# Mutating a minibinder against a DprA winged helix protein

The target is a DprA winged helix domain-containing protein from Actinomycetota, possibly a single domain of it.

Target sequence: MSWRSHAENQAGVLMDDRRAHNHERDRQTVLDLIPSMQSWSPAVTTEELLKTVHLPRHRVLMLLHELHADGLAVEAGGRWRRSRGV

Starting 93-residue minibinder: SKEIDKLGEKIFKEIKSLPKKELKKNQKKILKMIEKLFKLVEKNGDLELLEHSLDLLRMVYNKLGDDVNDKKMDKVFDKFEKIYKKLEKKASQ

The site is mostly helical. Binder helices 1 and 3 meet the target stretch from Ser2 to Met15, while helices 3 and 4 meet the stretch from Arg57 to His68. All structures and outcomes here are computed rather than measured, so read every effect on binding as a prediction.

Each mutant is compared with the parent sequence, meaning the best design so far.

## E51R/F77Y

Binder Glu51 hydrogen-bonds to target His65, and binder Phe77 rests against target His58, Leu61 and Met62. The mutant scores far below the parent sequence and is dropped. No reliable complex emerges, so contacts cannot show whether the charge reversal or the added hydroxyl is responsible.

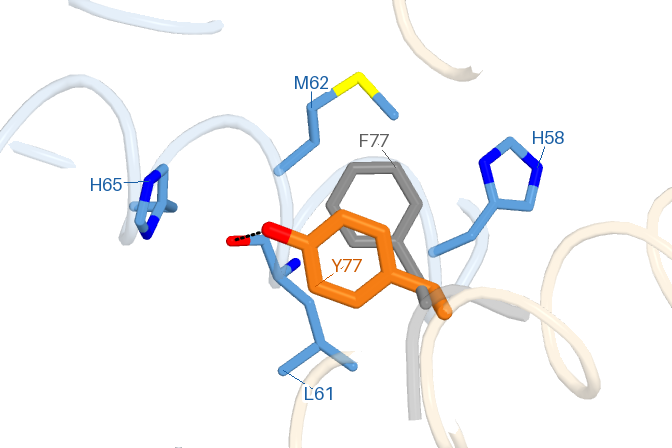
F77Y beside target His58, Leu61, Met62 and His65, with the old side chain gray, the new one orange and target residues blue. Dashes in these pictures mark polar contacts in a single prediction; the text counts only contacts that most of the models share.

## R58N/Y61H

Binder Arg58 forms a salt bridge with target Glu66. Binder Tyr61 lies against target His58 and Met62 and hydrogen-bonds to Arg59. The calculation strongly disfavors the pair. Both shorter replacements only graze the target, so lost reach is a plausible cause.

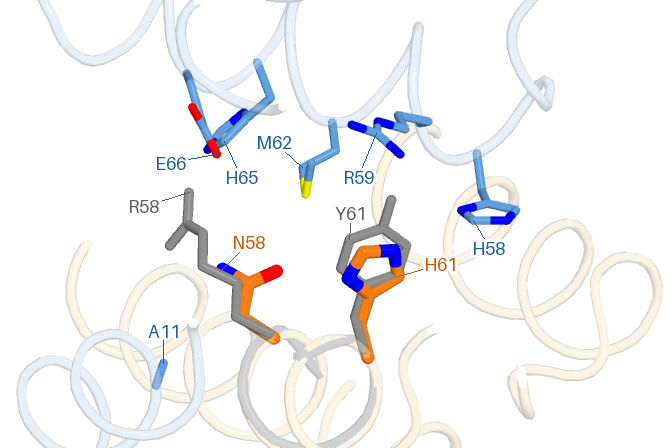
R58N/Y61H with target Ala11, His58, Arg59, Met62 and Glu66.

## L54N

Binder Leu54, on helix 3, leans on target His65. The mutation is predicted to be beneficial and joins the parent sequence. Asn54 hardly reaches His65, while binder contacts around target His58 and Arg59 rearrange. A small polar residue may suit the space beside a histidine better than a branched hydrocarbon.

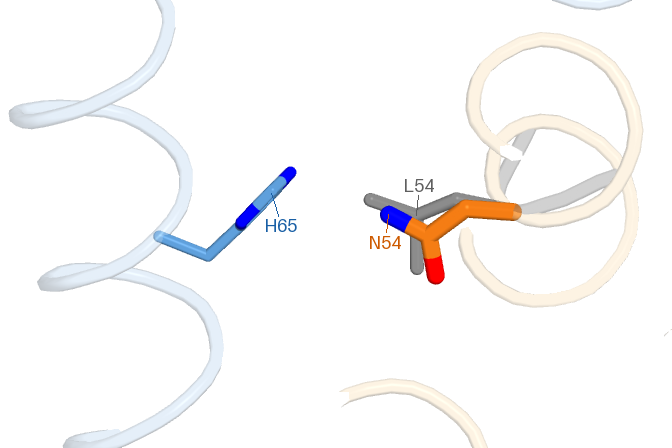
L54N beside target His65.

## L49F/E51N

Binder Leu49 contacts target Trp3 and Arg4, while binder Glu51 both touches and hydrogen-bonds to target His65. This mutant scores far below its parent. Phe49 keeps only Arg4, and Asn51 loses the hydrogen bond. Both target stretches are affected, and either loss could matter.

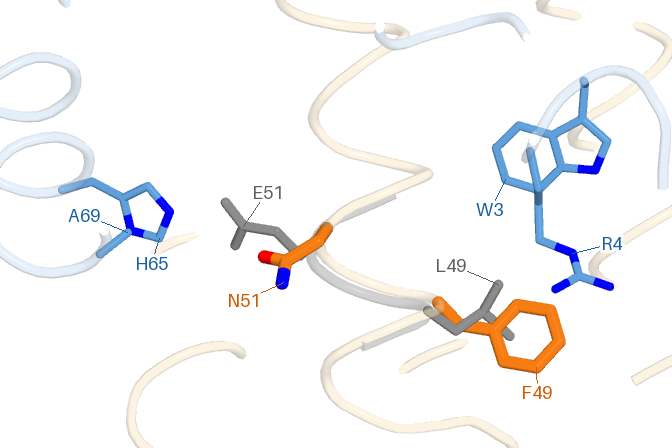
L49F/E51N with target Trp3, Arg4, His65 and Ala69.

## I4L

Binder Ile4, on helix 1, just brushes target Trp3. The change is predicted to be neutral and is not kept. Leu4 does settle against the tryptophan, but that ring already has several binder partners and perhaps gains little from another.

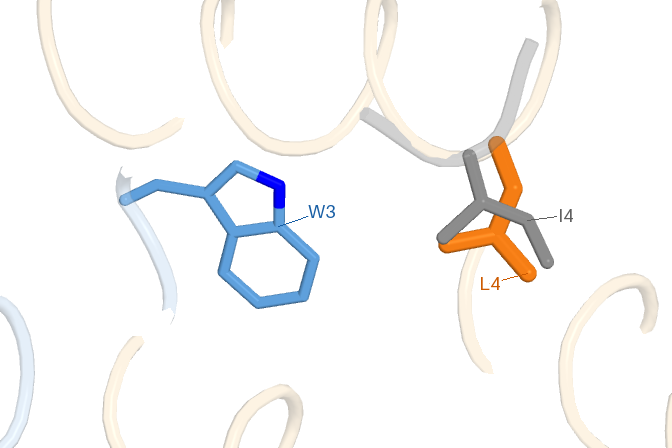
I4L beside target Trp3.

## F12H/K85A

Binder Phe12 spans target Trp3, His6, Ala7 and Gln10, and binder Lys85 forms a salt bridge with target Glu75. Together the mutations are predicted to be strongly deleterious. His12 no longer reaches Gln10, and Ala85 has no stable partner. The more polar ring, the missing charge pair or both may be responsible.

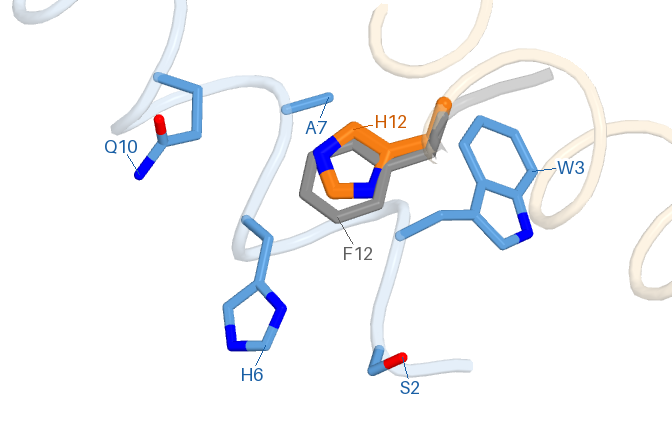
F12H with target Trp3, His6, Ala7 and Gln10.

## R58N/E81L

In the current parent sequence, binder Arg58 rests on target Ala11, and binder Glu81 scarcely meets target Leu61. The mutant scores above its parent, and both mutations are carried forward.

Asn58 makes only glancing contacts, whereas Leu81 fits against target Leu61 and His65. Replacing a carboxylate with a hydrocarbon beside a leucine plausibly helps, although neither mutation is tested alone. R58N also appeared in a disfavored pair, a reminder that a double mutant's result need not apply to each half.

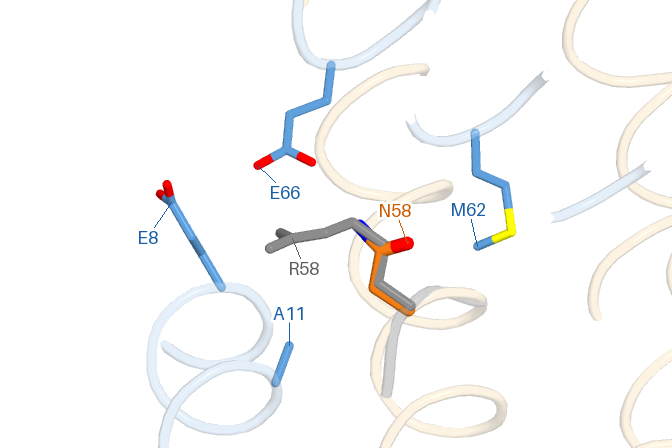
R58N with target Glu8, Ala11, Met62 and Glu66.

## L81M

The binder's new Leu81 touches target Leu61 and His65. Methionine here is disfavored by the calculation, so leucine stays. Met81 keeps His65 but loses Leu61, suggesting that compact, branched leucine bridges them better than a flexible chain.

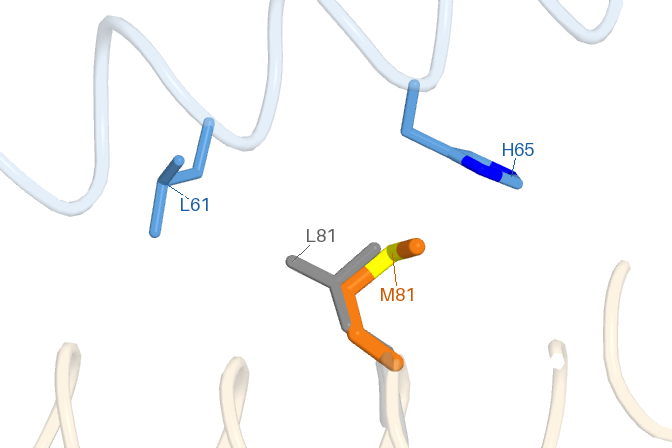
L81M with target Leu61 and His65.

## L56M

Binder Leu56, on helix 3, sits against target Trp3. The mutant scores far below the parent sequence. Met56 still touches Trp3, and binder Asp74 even gains a salt bridge to target Arg57, so the contacts do not explain the drop.

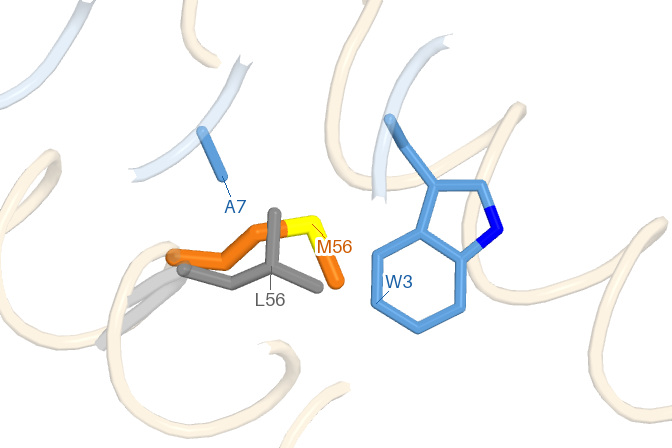
L56M with target Trp3 and Ala7.

## D70N/M73I

Binder Asp70 and Met73, on helix 4, both touch target His58. The mutant scores about level with the parent sequence, which is retained. Ile73 preserves its contact while Asn70 does not, suggesting some tolerance in this corner.

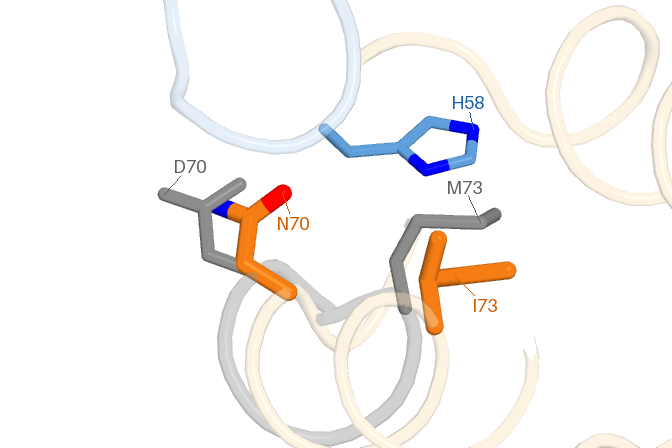
D70N/M73I beside target His58.

## E51W

Binder Glu51, hydrogen-bonded to target His65, now changes alone. Tryptophan is predicted to be strongly deleterious. It finds no lasting target contact, and binder Tyr84 parts from target His68. The bulky ring apparently cannot replace a carboxylate that accepts a hydrogen bond.

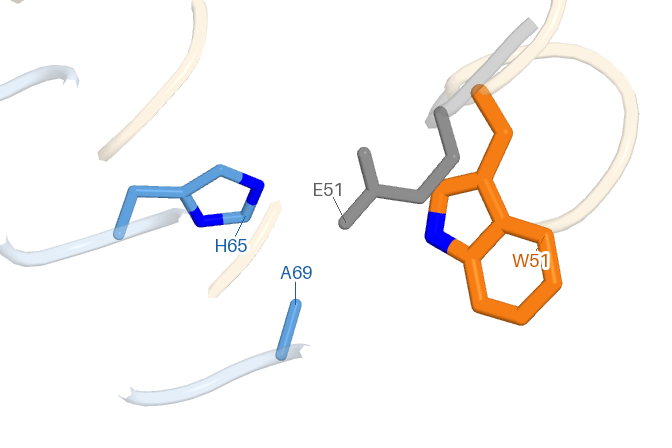
E51W with target His65 and Ala69.

## E51D/D70L

Binder Glu51 bonds to target His65, and binder Asp70 lies against target His58. This pair is heavily disfavored by the calculation. Asp51 keeps the charge but only skims His65, and Leu70 has no consistent partner. Glutamate's extra methylene probably supplies needed reach, though D70L may share the cost.

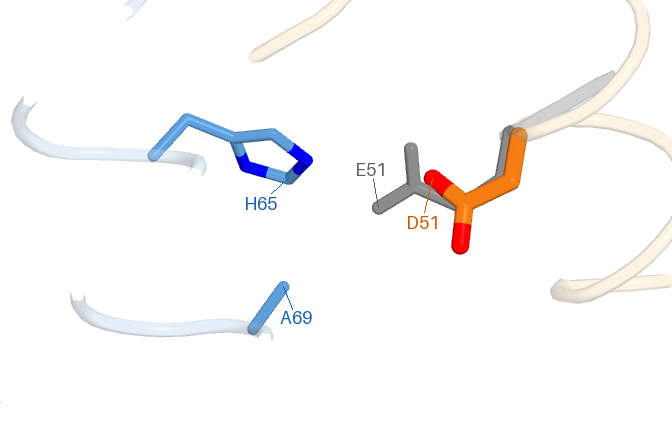
E51D with target His65 and Ala69.

## N54I

Binder Asn54 has only marginal contact with target His65. With isoleucine, the design scores far below its parent and yields no dependable binding pose. Asparagine now outranks both leucine and isoleucine, consistent with a preference for a small polar residue. Isoleucine's branching near the backbone might also strain the helix.

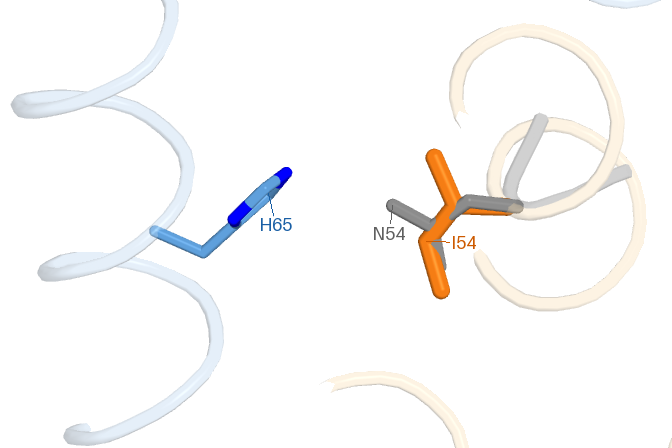
N54I beside target His65, with the mutant laid onto the earlier design's pose.

## H52W/N62D

Binder His52 contacts target Trp3 and Arg4 and hydrogen-bonds to the Arg4 backbone. Binder Asn62 bonds to the backbone of target Ala11 and, through its own backbone, to target Arg19. The calculation strongly disfavors this mutant and cannot place it reliably. Tryptophan may be too large, and aspartate lacks asparagine's side-chain hydrogen-bond donor, but both explanations are conjecture.

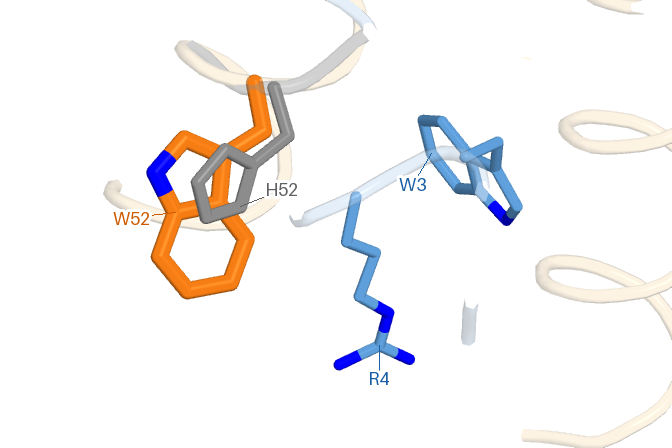
H52W with target Trp3 and Arg4, superimposed on the earlier design's pose.

## Y84F

Binder Tyr84 lies across target His65 and His68. Removing its hydroxyl is predicted to be neutral, and tyrosine stays. Phe84 touches the same histidines, so the ring seems to do the work.

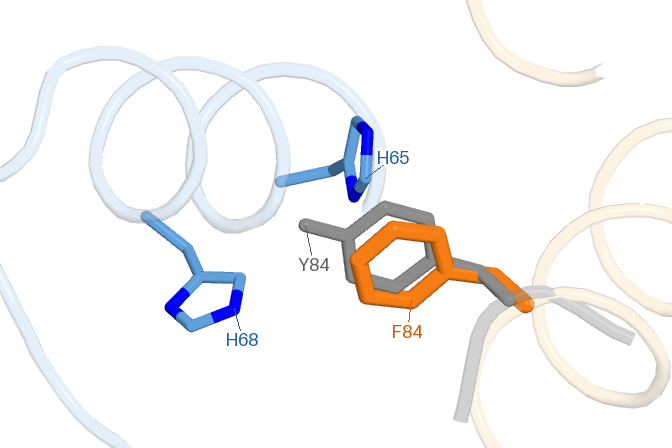
Y84F with target His65 and His68.

## Y61Q

Binder Tyr61 covers target His58, Arg59 and Met62. The glutamine mutant falls far below the parent sequence. Gln61 hydrogen-bonds to His58 but gives up the ring's packing, and distant contacts with target Trp3, Arg4 and His68 also disappear. Together with the earlier mutant containing Y61H, this suggests a need for a large aromatic surface.

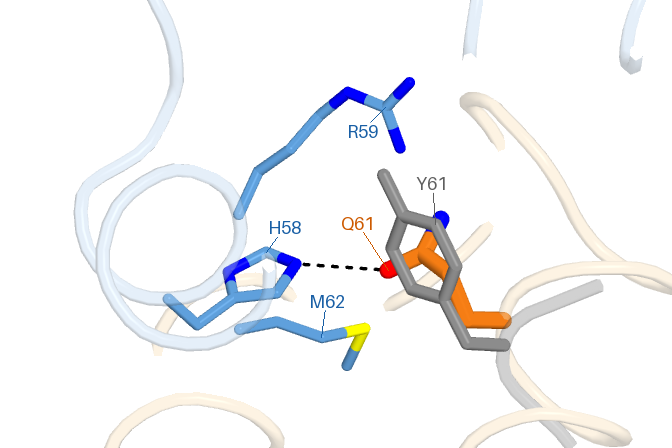
Y61Q with target His58, Arg59 and Met62.

## F12M/L81P

Binder Phe12 contacts target Trp3, His6, Ala7 and Gln10, while binder Leu81 meets target Leu61 and His65. The predicted effect is strongly deleterious. Met12 retains only Trp3, and Pro81 loses both partners. Proline lacks a backbone amide hydrogen and may distort helix 4, but its effect cannot be separated from losing the ring.

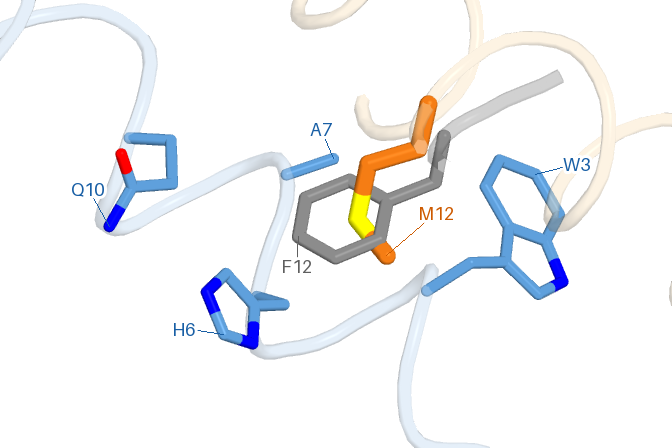
F12M with target Trp3, His6, Ala7 and Gln10.

## D55E/M59D

Binder Asp55 touches target Ala7 and the similarly charged Glu8. Binder Met59 stretches over target Ala7, Gln10, Ala11 and Leu14. The mutant scores below the parent sequence and is not kept. Glu55 retains only Ala7, while Asp59 shifts to target His6 and hydrogen-bonds there. Losing methionine's largely nonpolar packing probably outweighs that bond and any relief of charge repulsion.

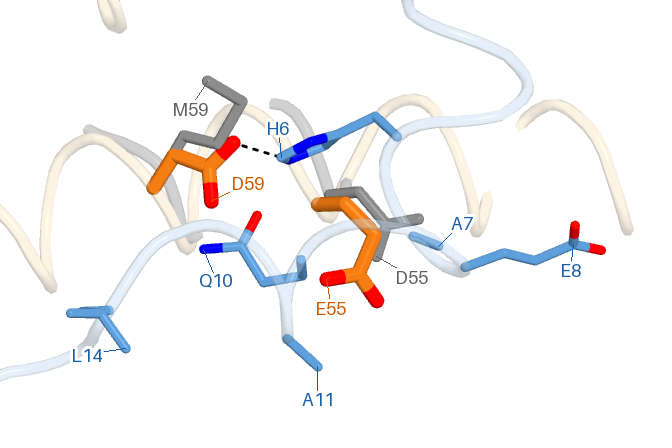
D55E/M59D with target His6, Ala7, Glu8, Gln10, Ala11 and Leu14.

## The final design: L54N/R58N/E81L

The best design scores far above the starting sequence, and its interface is predicted with confidence.

Final sequence: SKEIDKLGEKIFKEIKSLPKKELKKNQKKILKMIEKLFKLVEKNGDLELLEHSNDLLNMVYNKLGDDVNDKKMDKVFDKFLKIYKKLEKKASQ

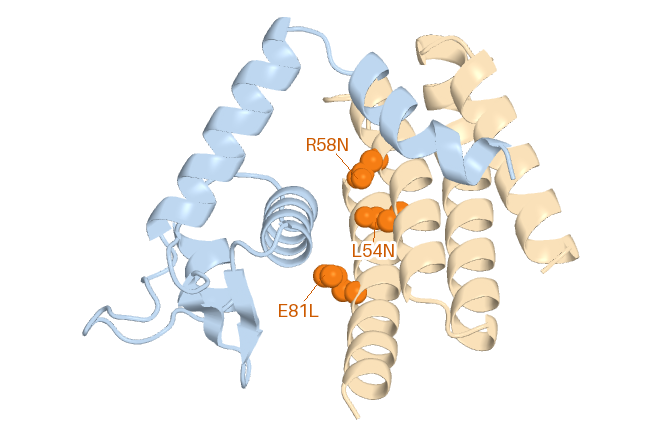
The final complex, with the target pale blue, the binder pale orange and the side chains changed by L54N/R58N/E81L as orange spheres.

## What this target wants from a binder

Along target Trp3 to Leu14, the predictions favor broad, mostly nonpolar coverage. Binder position 56 prefers leucine to methionine. Double mutants also support keeping the binder's Phe12 ring, the hydrophobic Leu49 and Met59, and the backbone-bonding His52 and Asn62, although their individual contributions are unresolved.

Along target Arg57 to His68, the predictions favor a large aromatic at binder position 61 and a glutamate at 51 that reaches target His65. They also favor a small polar asparagine at binder position 54, and leucine at 81 together with asparagine at 58. Either tyrosine or phenylalanine serves at 84.

The calculations argue against shortening or enlarging binder Glu51, placing a branched hydrophobe at 54, or exchanging broad packing at 59 or 61 for a hydrogen bond. Added contact is not automatically favored: more packing on target Trp3 from binder position 4 changes little, while a design with less at position 54 scores higher.